# A nanobody at the surface of a cofactor biosynthesis domain

The starting design was a 115-residue nanobody (VHH) that rested all three of its binding loops, the CDRs, against a dinitrogenase iron-molybdenum cofactor biosynthesis domain-containing protein from unclassified Bacteroidota. Nothing was measured experimentally: all structures and binding effects described here are computational predictions.

Target sequence: MSIIGITTTLNNIEKGYVDLSFGRCEYFLILNTEKTSFEFYENIYKKNKDNAGIDSIEFLKQKGVDMIITGNIGSKVMECIDRYKIRLIIAKENNLKLDNIIKKLKLN

Starting binder sequence: EVQLVESGGGLVQTGDSLRLSCAASGSIDGMLGAAWFRQAPGKQRELVARVLGGDGTKYADFAKVRFTISRDTAKQTVYLQMSSLRPEDTAVYYCAVVDLYSPYWGQGTQVTVSS

Predicted starting complex, target first:
């Protein structure tokens, strides 16, 4: 069982994209690879003056995330990801649709 | 342009072990998942094992005890450890890798298990 966290622009699979801003993304999408269900969470940390990224990574860790799909990541957050042994995938473009990622996760 | 290259196949005897490797030539944009499939003569390609996300694994019933999928993301390599091989395991084994943008398939490696 794997739990994947994705930073997203909208809380909608069909209309949303990967948000390239990790700590200041609009939403987090949480996926379980063994279930067909998913949950969106509003990023309540996005307007924090400080530590938005650290608060975001701690939130994802608390949800049991073991892989993150996102964009820009600061060095302090990278250290947390390494310490928590979370796998990281960096999206390079802002046109990566959520429904395409969901389809790829249904390999079989 | 990414190509997947399988290696480690060959002719072995019943009860032997083999380790298949599948390495990418070129940069993969993340490894969302990886899988091994096999196809015996006259049969459809079937899943052997897959890994998705962090370490979400799934095995076919025939593989659950005898086979182990693993990956080394830094080396962009996927492995299939096969033990207690049987003649029924004779097939061409294919690897697949999925990154953010495209799936990739290998050309296959032959495994033949003799009595």
């Amino acid at each position: 069982m794997s739990i994947i966290g994705i930073t997203t622009t909208l809380n909608n699979i069909e209309k949303g994209y990967v948000d390239l801003s990790f700590g200041r993304c609009e939403y987090f999408l949480i996926l379980n690879t063994e279930k067909t269900s998913f949950e969106f969470y509003e990023n309540i940390y996005k307007k924090n003056k400080d530590n938005a990224g650290i608060d975001s990574i701690e939130f994802l860790k608390q949800k049991g995330v073991d892989m993150i799909i996102t964009g820009n990541i600061g060095s302090k957050v990278m250290e947390c990801i390494d310490r928590y042994k979370i796998r990281l995938i960096i999206a390079k473009e802002n046109n990566l649709k959520l429904d395409n990622i969901i389809k790829k996760l249904k390999l079989n | 342009e990414v190509q997947l290259v399988e290696s480690g196949g060959g002719l072995v005897q019943t009860g032997d072990s083999l380790r298949l490797s599948c390495a990418a030539s070129g940069s993969i944009d993340g490894m969302l998942g990886a899988a091994w499939f096999r196809q015996a003569p006259g049969k459809q390609r079937e899943l052997v094992a897959r890994v998705l996300g962090g370490d979400g694994t799934k095995y076919a019933d025939f593989a659950k005890v005898r086979f182990t999928i693993s990956r080394d993301t830094a080396k962009q390599t996927v492995y299939l450890q096969m033990s207690s091989l049987r003649p029924e395991d004779t097939a061409v084994y294919y690897c697949a890798v999925v990154d953010l943008y495209s799936p990739y398939w290998g050309q296959g490696t032959q495994v033949t298990v003799s009595s």

Numbering runs sequentially along each chain, without an antibody scheme, and substitutions always refer to the binder.

The binder's Leu32 (CDR1), Leu52 (CDR2), Val98 and Leu100 (both CDR3) covered a largely hydrophobic target surface that included Ile69, Ile89, Leu96 and Leu107. Polar contacts accompanied them: binder Asp29 and Asp55 formed salt bridges with target Lys92 and Arg87, respectively, and the backbone of binder Gly54 hydrogen-bonded to target Ser2 and Arg87. From the framework, Phe37 lay against target Asn108. Each round altered the best design so far, called the baseline, and was compared with it.

## Polar contacts in CDR2 and CDR3

Round 1 introduced G54K/D55Q into CDR2, a change that would probably compromise binding severely. The baseline had backbone hydrogen bonds at Gly54 and a salt bridge from Asp55 to target Arg87, but the variant could not be placed reliably on the target. Removing an acid while adding a positive charge near an arginine was plausibly unfavorable, although the two effects could not be separated.

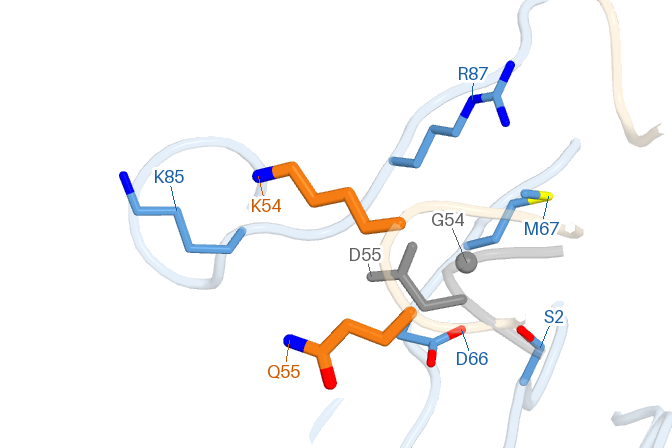
G54K/D55Q near target Ser2, Asp66 and Arg87, with old side chains in gray, new ones in orange and target residues in blue. In every panel, a dashed line is a polar contact in that particular model; only those that persist from model to model count as bonds in the text.

In round 2, the Y101T variant's affinity was estimated to be close to the baseline's. In CDR3, Tyr101 had leaned on target Leu96 and made a backbone hydrogen bond to target Lys104. Threonine kept the bond but gave up the packing, and binder Leu52 lost contact with target Thr33. The aromatic ring therefore seemed to contribute little. With no gain, Tyr101 stayed.

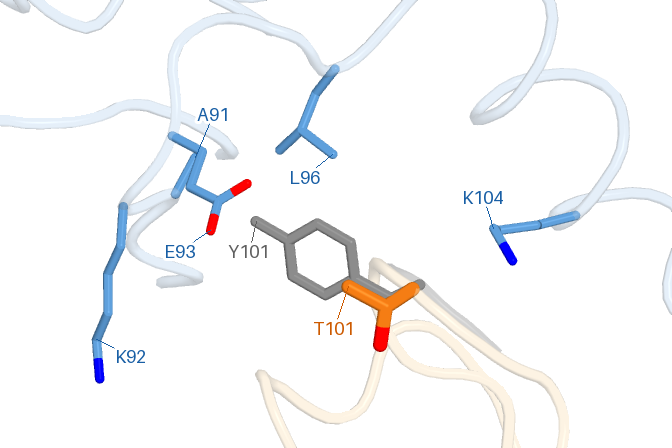
Y101T beside target Leu96 and Lys104.

Following R50K in round 3, the binder was predicted to bind about as strongly as before. Arg50 of CDR2 had only grazed target Asn108, whereas lysine hydrogen-bonded to the backbone of target Lys106 and lay against Leu107. The new contacts brought no evident benefit, perhaps because pinning down a flexible side chain has its own cost. Arg50 was retained.

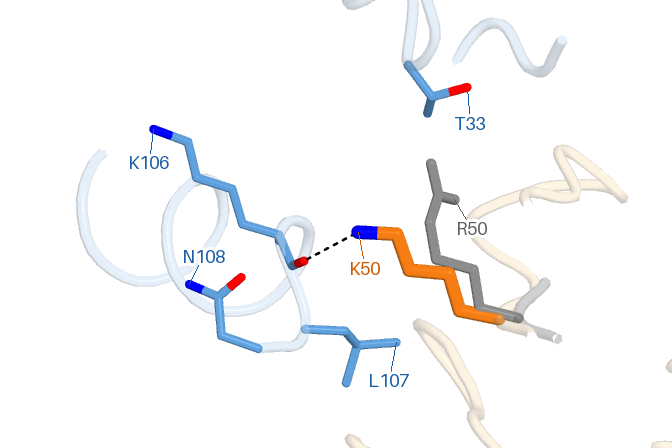
R50K with target Lys106, Leu107 and Asn108.

## The hydrophobic surface around target Leu105

Round 4 tried L32I/G33M in CDR1, and the prediction was that the pair strengthened binding. Isoleucine preserved leucine's contacts with target Ile69 and Ile89 while trading Lys104 for Leu105. Where Gly33 had scarcely reached target Leu107, methionine packed against both Leu105 and Leu107. Elsewhere, binder Leu52 shifted from target Leu107 to Leu105, binder Pro103 met target Lys104, and binder Thr73 lost its hydrogen bond to target Arg87.

Fuller coverage of the target's leucines by nonpolar side chains was a reasonable explanation, though neither substitution could be credited alone. Both entered the baseline.

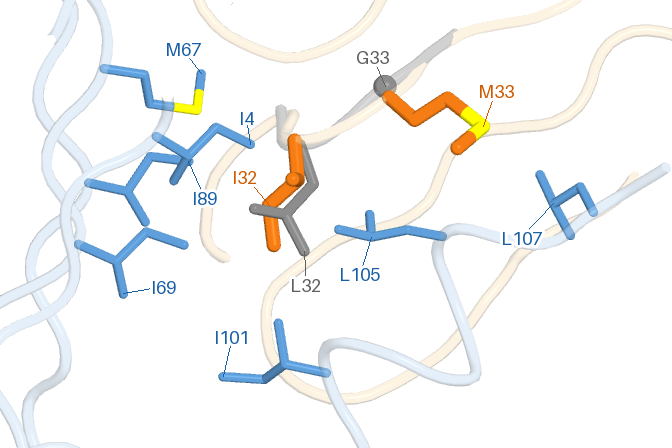
L32I/G33M among target Ile69, Ile89, Leu105 and Leu107.

Round 5 made L52I in CDR2, which would probably improve binding. Both leucine and isoleucine packed against target Thr33 and Leu105 and made a backbone hydrogen bond to target Ser2, so the contacts did not explain the gain. Isoleucine branches closer to the backbone and may have fitted or steadied the loop differently. It was carried forward.

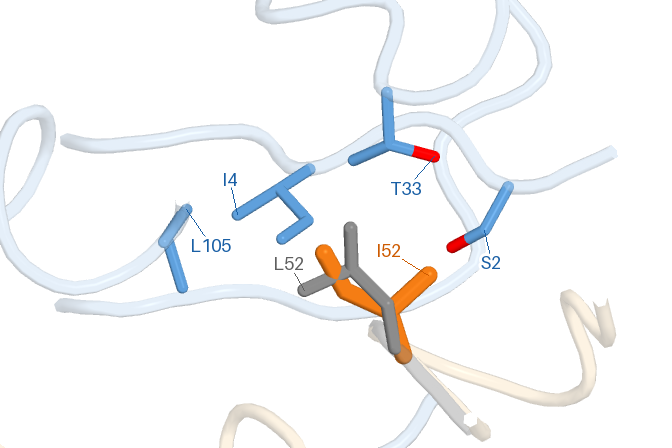
L52I near target Ser2, Thr33 and Leu105.

## The CDR2 turn and the flanks of CDR3

In round 6, the affinity of the G56N/D99R variant was estimated to be far below the baseline's. Gly56 had only brushed target Met1 and Ser2, as Asp99 had target Lys104, yet the variant yielded no dependable model of the complex. Losing glycine's flexibility in CDR2 or reversing a CDR3 charge near a lysine could each have contributed. Neither substitution was kept.

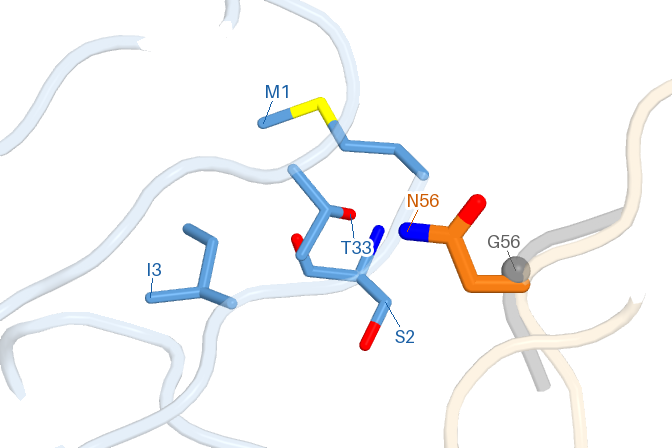
G56N near target Met1, Ser2 and Thr33, with the variant laid onto the earlier design's pose.

Following G54D/D55G in round 7, the binder was expected to bind much more weakly. In the baseline, the Gly54 backbone now bonded to target Ser2 and Asp66, while Asp55 still paired with target Arg87. The swapped variant's placement was uncertain, and it was dropped. Net charge was unchanged, suggesting that position mattered: the acid may have landed too near target Asp66, or displaced a necessary glycine.

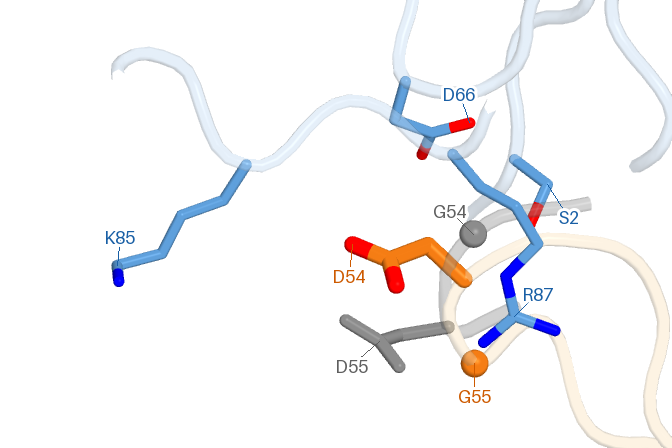
G54D/D55G beside target Ser2, Asp66 and Arg87.

Round 8 combined R50L/S102T, and the expectation was that this greatly weakened binding. Arg50 had been in marginal contact with target Thr33, and leucine found no consistent partner. Thr102 in CDR3, like serine, only skimmed target Lys104. The clearer losses lay elsewhere, as binder Phe37 came away from target Asn108 and binder Ile52 from target Leu105. The harm thus appeared indirect, and the baseline stood.

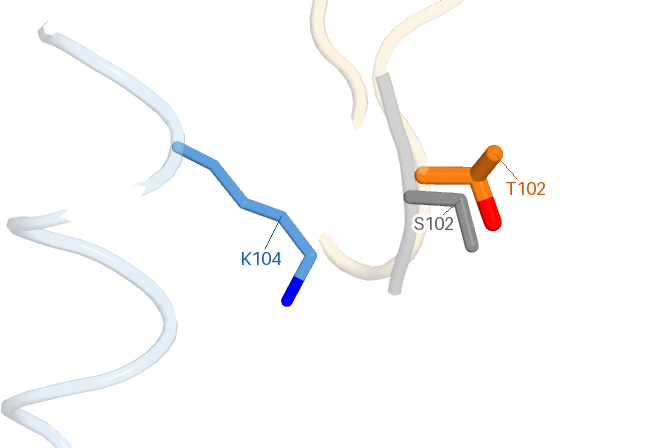
S102T next to target Lys104.

Round 9 brought I52A/G54R, which would probably impair binding badly. No trustworthy pose emerged to compare with the baseline's Ile52 packing and Gly54 hydrogen bonds. Alanine may have been too short to reach target Thr33 and Leu105, while arginine would have added bulk and positive charge near target Arg87. The pair was discarded.

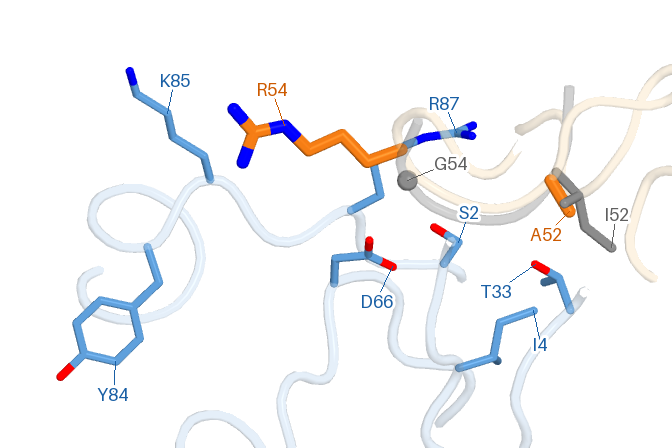
I52A/G54R with target Ser2, Thr33, Asp66 and Arg87.

For D55S/G56P in round 10, estimated affinity was much lower than the baseline's. Serine gave up the salt bridge to target Arg87, and both new residues made only glancing contact with the target's N-terminus. Binder Gly54 also lost its bonds to target Ser2 and Asp66, suggesting a reshaped turn, as proline's constrained backbone might produce. Binder Ile32 left target Ile69. New contacts from binder Leu100 to target Ile69 and from binder Tyr101 to the backbone of target Lys92 apparently could not compensate, and the variant was set aside.

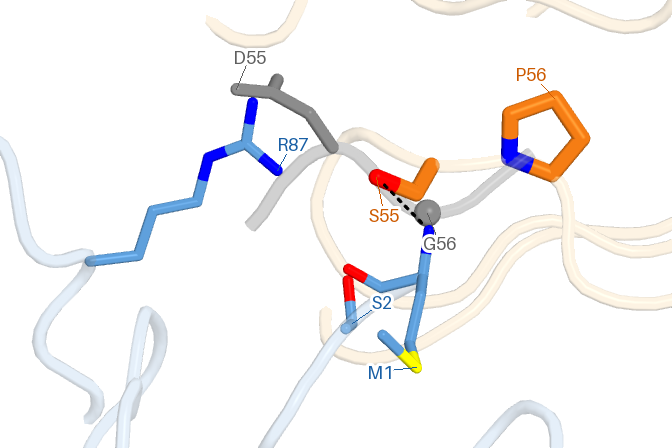
D55S/G56P near target Met1, Ser2 and Arg87.

Round 11 tested G56L/V98S, and the prediction was a large loss of binding. Gly56 had hardly engaged the target, but Val98 had packed against target Lys104 and Leu107. The variant could not be positioned with confidence. A small polar serine might have suited that nonpolar contact poorly, or leucine might have strained the CDR2 turn. The baseline was unchanged.

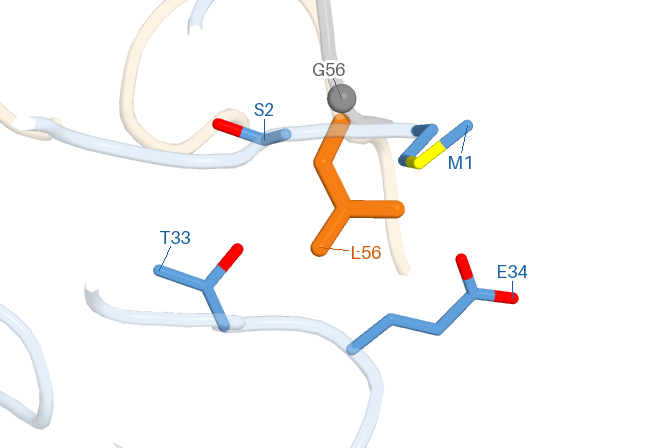
G56L beside target Met1, Ser2, Thr33 and Glu34.

## CDR1 and CDR3 along target Ile89 and Lys104

Following G30S in round 12, the binder was predicted to bind more weakly. Gly30 in CDR1 had lightly touched target Ile89. Serine packed against it, and binder Thr73 regained its hydrogen bond to target Arg87. These added contacts did not account for the decline, which may have reflected a loop shape better suited to glycine. Gly30 remained.

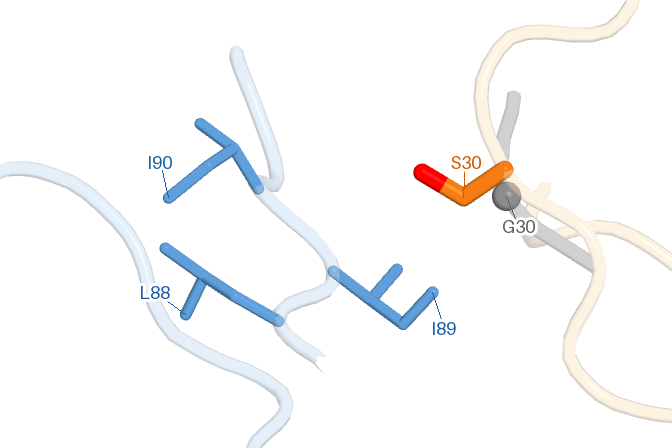
G30S alongside target Leu88, Ile89 and Ile90.

Round 13 introduced Y101R, which would probably leave binding about the same. Like threonine earlier, arginine lost the packing against target Leu96 but preserved the backbone hydrogen bond to target Lys104. Similar results from such different residues suggested that side-chain identity mattered little here. Tyrosine again stayed.

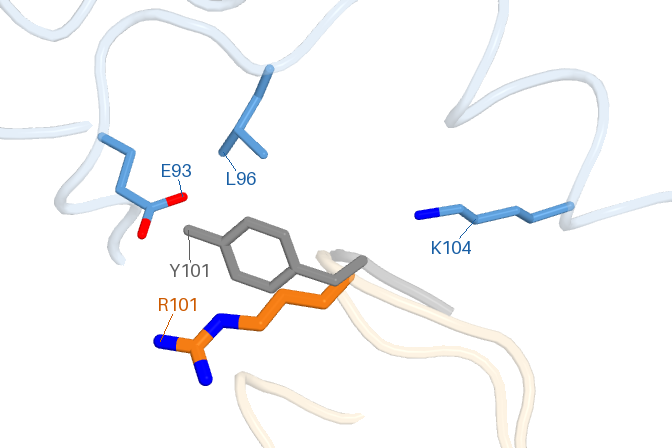
Y101R with target Glu93, Leu96 and Lys104.

In round 14, the D29N/I32T variant's affinity was estimated to fall far below the baseline's. By then Asp29 no longer had its starting salt bridge and merely brushed target Ile89, whereas Ile32 sat against target Ile69, Ile89 and Leu105. The variant had no reliable pose and was not kept. Putting a hydroxyl among those hydrocarbon side chains seemed the likelier cause, but I32T was never tested alone.

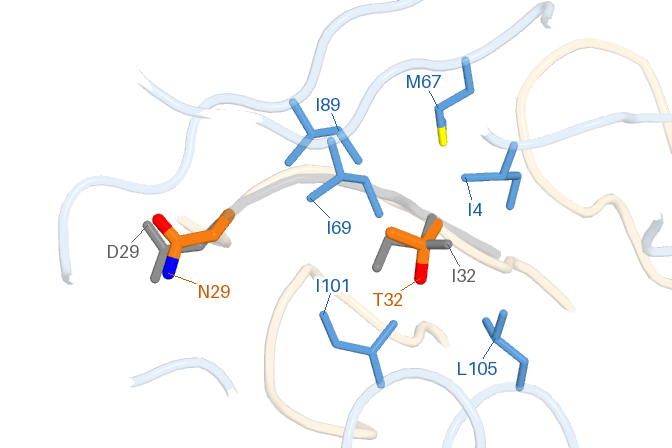
D29N/I32T near target Ile69, Ile89 and Leu105, with the variant laid onto the earlier design's pose.

Round 15 paired D29S/P103S, and the expectation was that this strengthened binding. Ser29 stayed as loosely associated with target Ile89 as aspartate had been. Ser103 replaced proline's packing against target Lys104 with faint contacts to Lys104 and Leu107. Meanwhile, binder Leu100 reached target Ile69, and binder Ile52 lost its backbone bond to target Ser2. Removing proline may have let CDR3 settle onto the hydrophobic surface, but the contacts gave no clear explanation and neither substitution was isolated. Both joined the baseline.

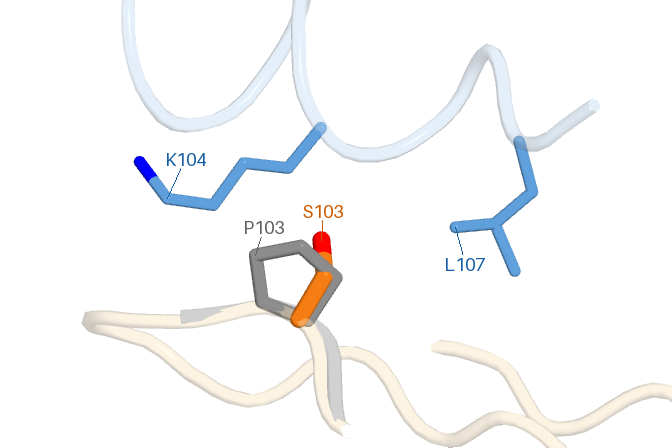
P103S beside target Lys104 and Leu107.

## The loops facing target Arg87 and Ile89

Round 16 made G54Q alone, which would probably compromise binding heavily. Glutamine kept the backbone bond to target Ser2, replaced the bond to target Asp66 with packing, and hydrogen-bonded to the backbone of target Lys85. However, target Arg87 lost both its salt bridge with binder Asp55 and its packing with binder Arg71. The added side chain seemed to cost more in neighboring contacts than it supplied, and glycine stayed.

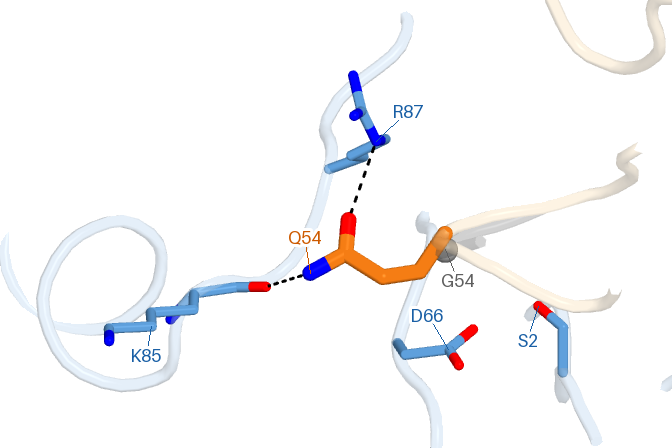
G54Q among target Ser2, Asp66, Lys85 and Arg87.

In round 17, affinity for the G56L/L100I variant was estimated to be much lower than the baseline's. Leu56 packed against target Ser2 and Glu34, where glycine had made little contact, and Ile100 retained leucine's target partners Ile69, Ile89, Ala91 and Leu96. Yet binder Ile32 lost target Ile89, and binder Ile52 lost target Leu105. Either substitution could have disturbed that central packing, and neither was kept.

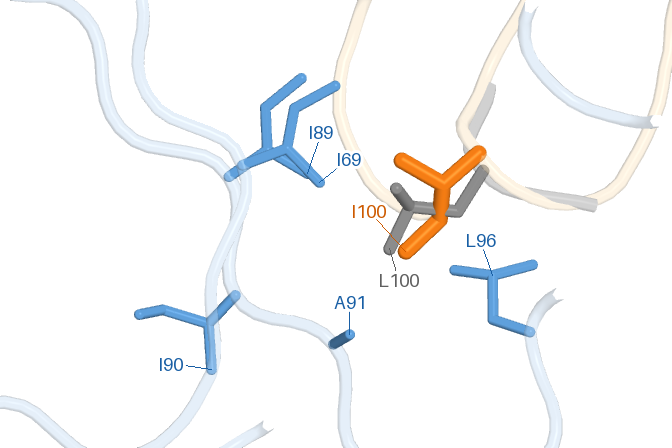
L100I with target Ile69, Ile89, Ala91 and Leu96.

Following G54E in round 18, the binder was predicted to bind far more weakly. Glutamate formed a salt bridge with target Arg87, but binder Asp55 lost its own, and glycine's backbone bonds to target Ser2 and Asp66 disappeared. The ion pair had only changed hands, and the variant was dropped. Basic, neutral and acidic replacements of Gly54 had all appeared in much poorer variants, suggesting a need for glycine's small size or backbone freedom.

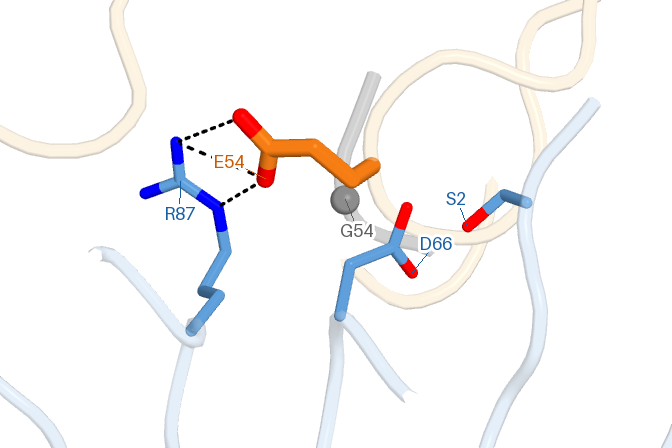
G54E near target Ser2, Asp66 and Arg87.

## The interface as a whole

The best design came from round 15 and carried D29S/L32I/G33M/L52I/P103S. It was predicted to bind far better than the starting nanobody, and its interface was modelled with confidence.

Final binder sequence: EVQLVESGGGLVQTGDSLRLSCAASGSISGMIMAAWFRQAPGKQRELVARVIGGDGTKYADFAKVRFTISRDTAKQTVYLQMSSLRPEDTAVYYCAVVDLYSSYWGQGTQVTVSS

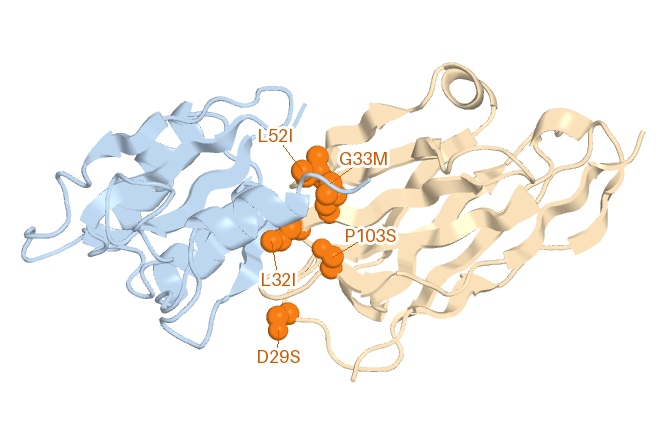
The whole final complex, with the target in pale blue, the binder in pale orange and side chains that differ from the start as orange spheres.

The predictions favored nonpolar side chains over the target's Ile69, Ile89, Leu105 and Leu107. Binder Ile32, Met33, Ile52, Val98 and Leu100 supplied them, with isoleucine preferred to leucine at position 52. Framework Phe37, Arg45 and Trp105 extended the interface to target Asn108. Binder position 101 tolerated varied side chains while keeping its backbone hydrogen bond, and serines at 29 and 103 were favored as a pair.

In CDR2, the predictions favored keeping Gly54, Asp55 and Gly56, with the first glycine's backbone bonded to target Ser2 and Asp66 and the acid paired with target Arg87. The case was strongest for Gly54, since the other two were only changed in combinations. The results argued against adding a side chain at binder position 54 and, less directly, against polar residues at 32 or 98 or a shorter one at 52. They also disfavored new contacts at the edge that came at the expense of the hydrophobic packing or the Asp55 salt bridge.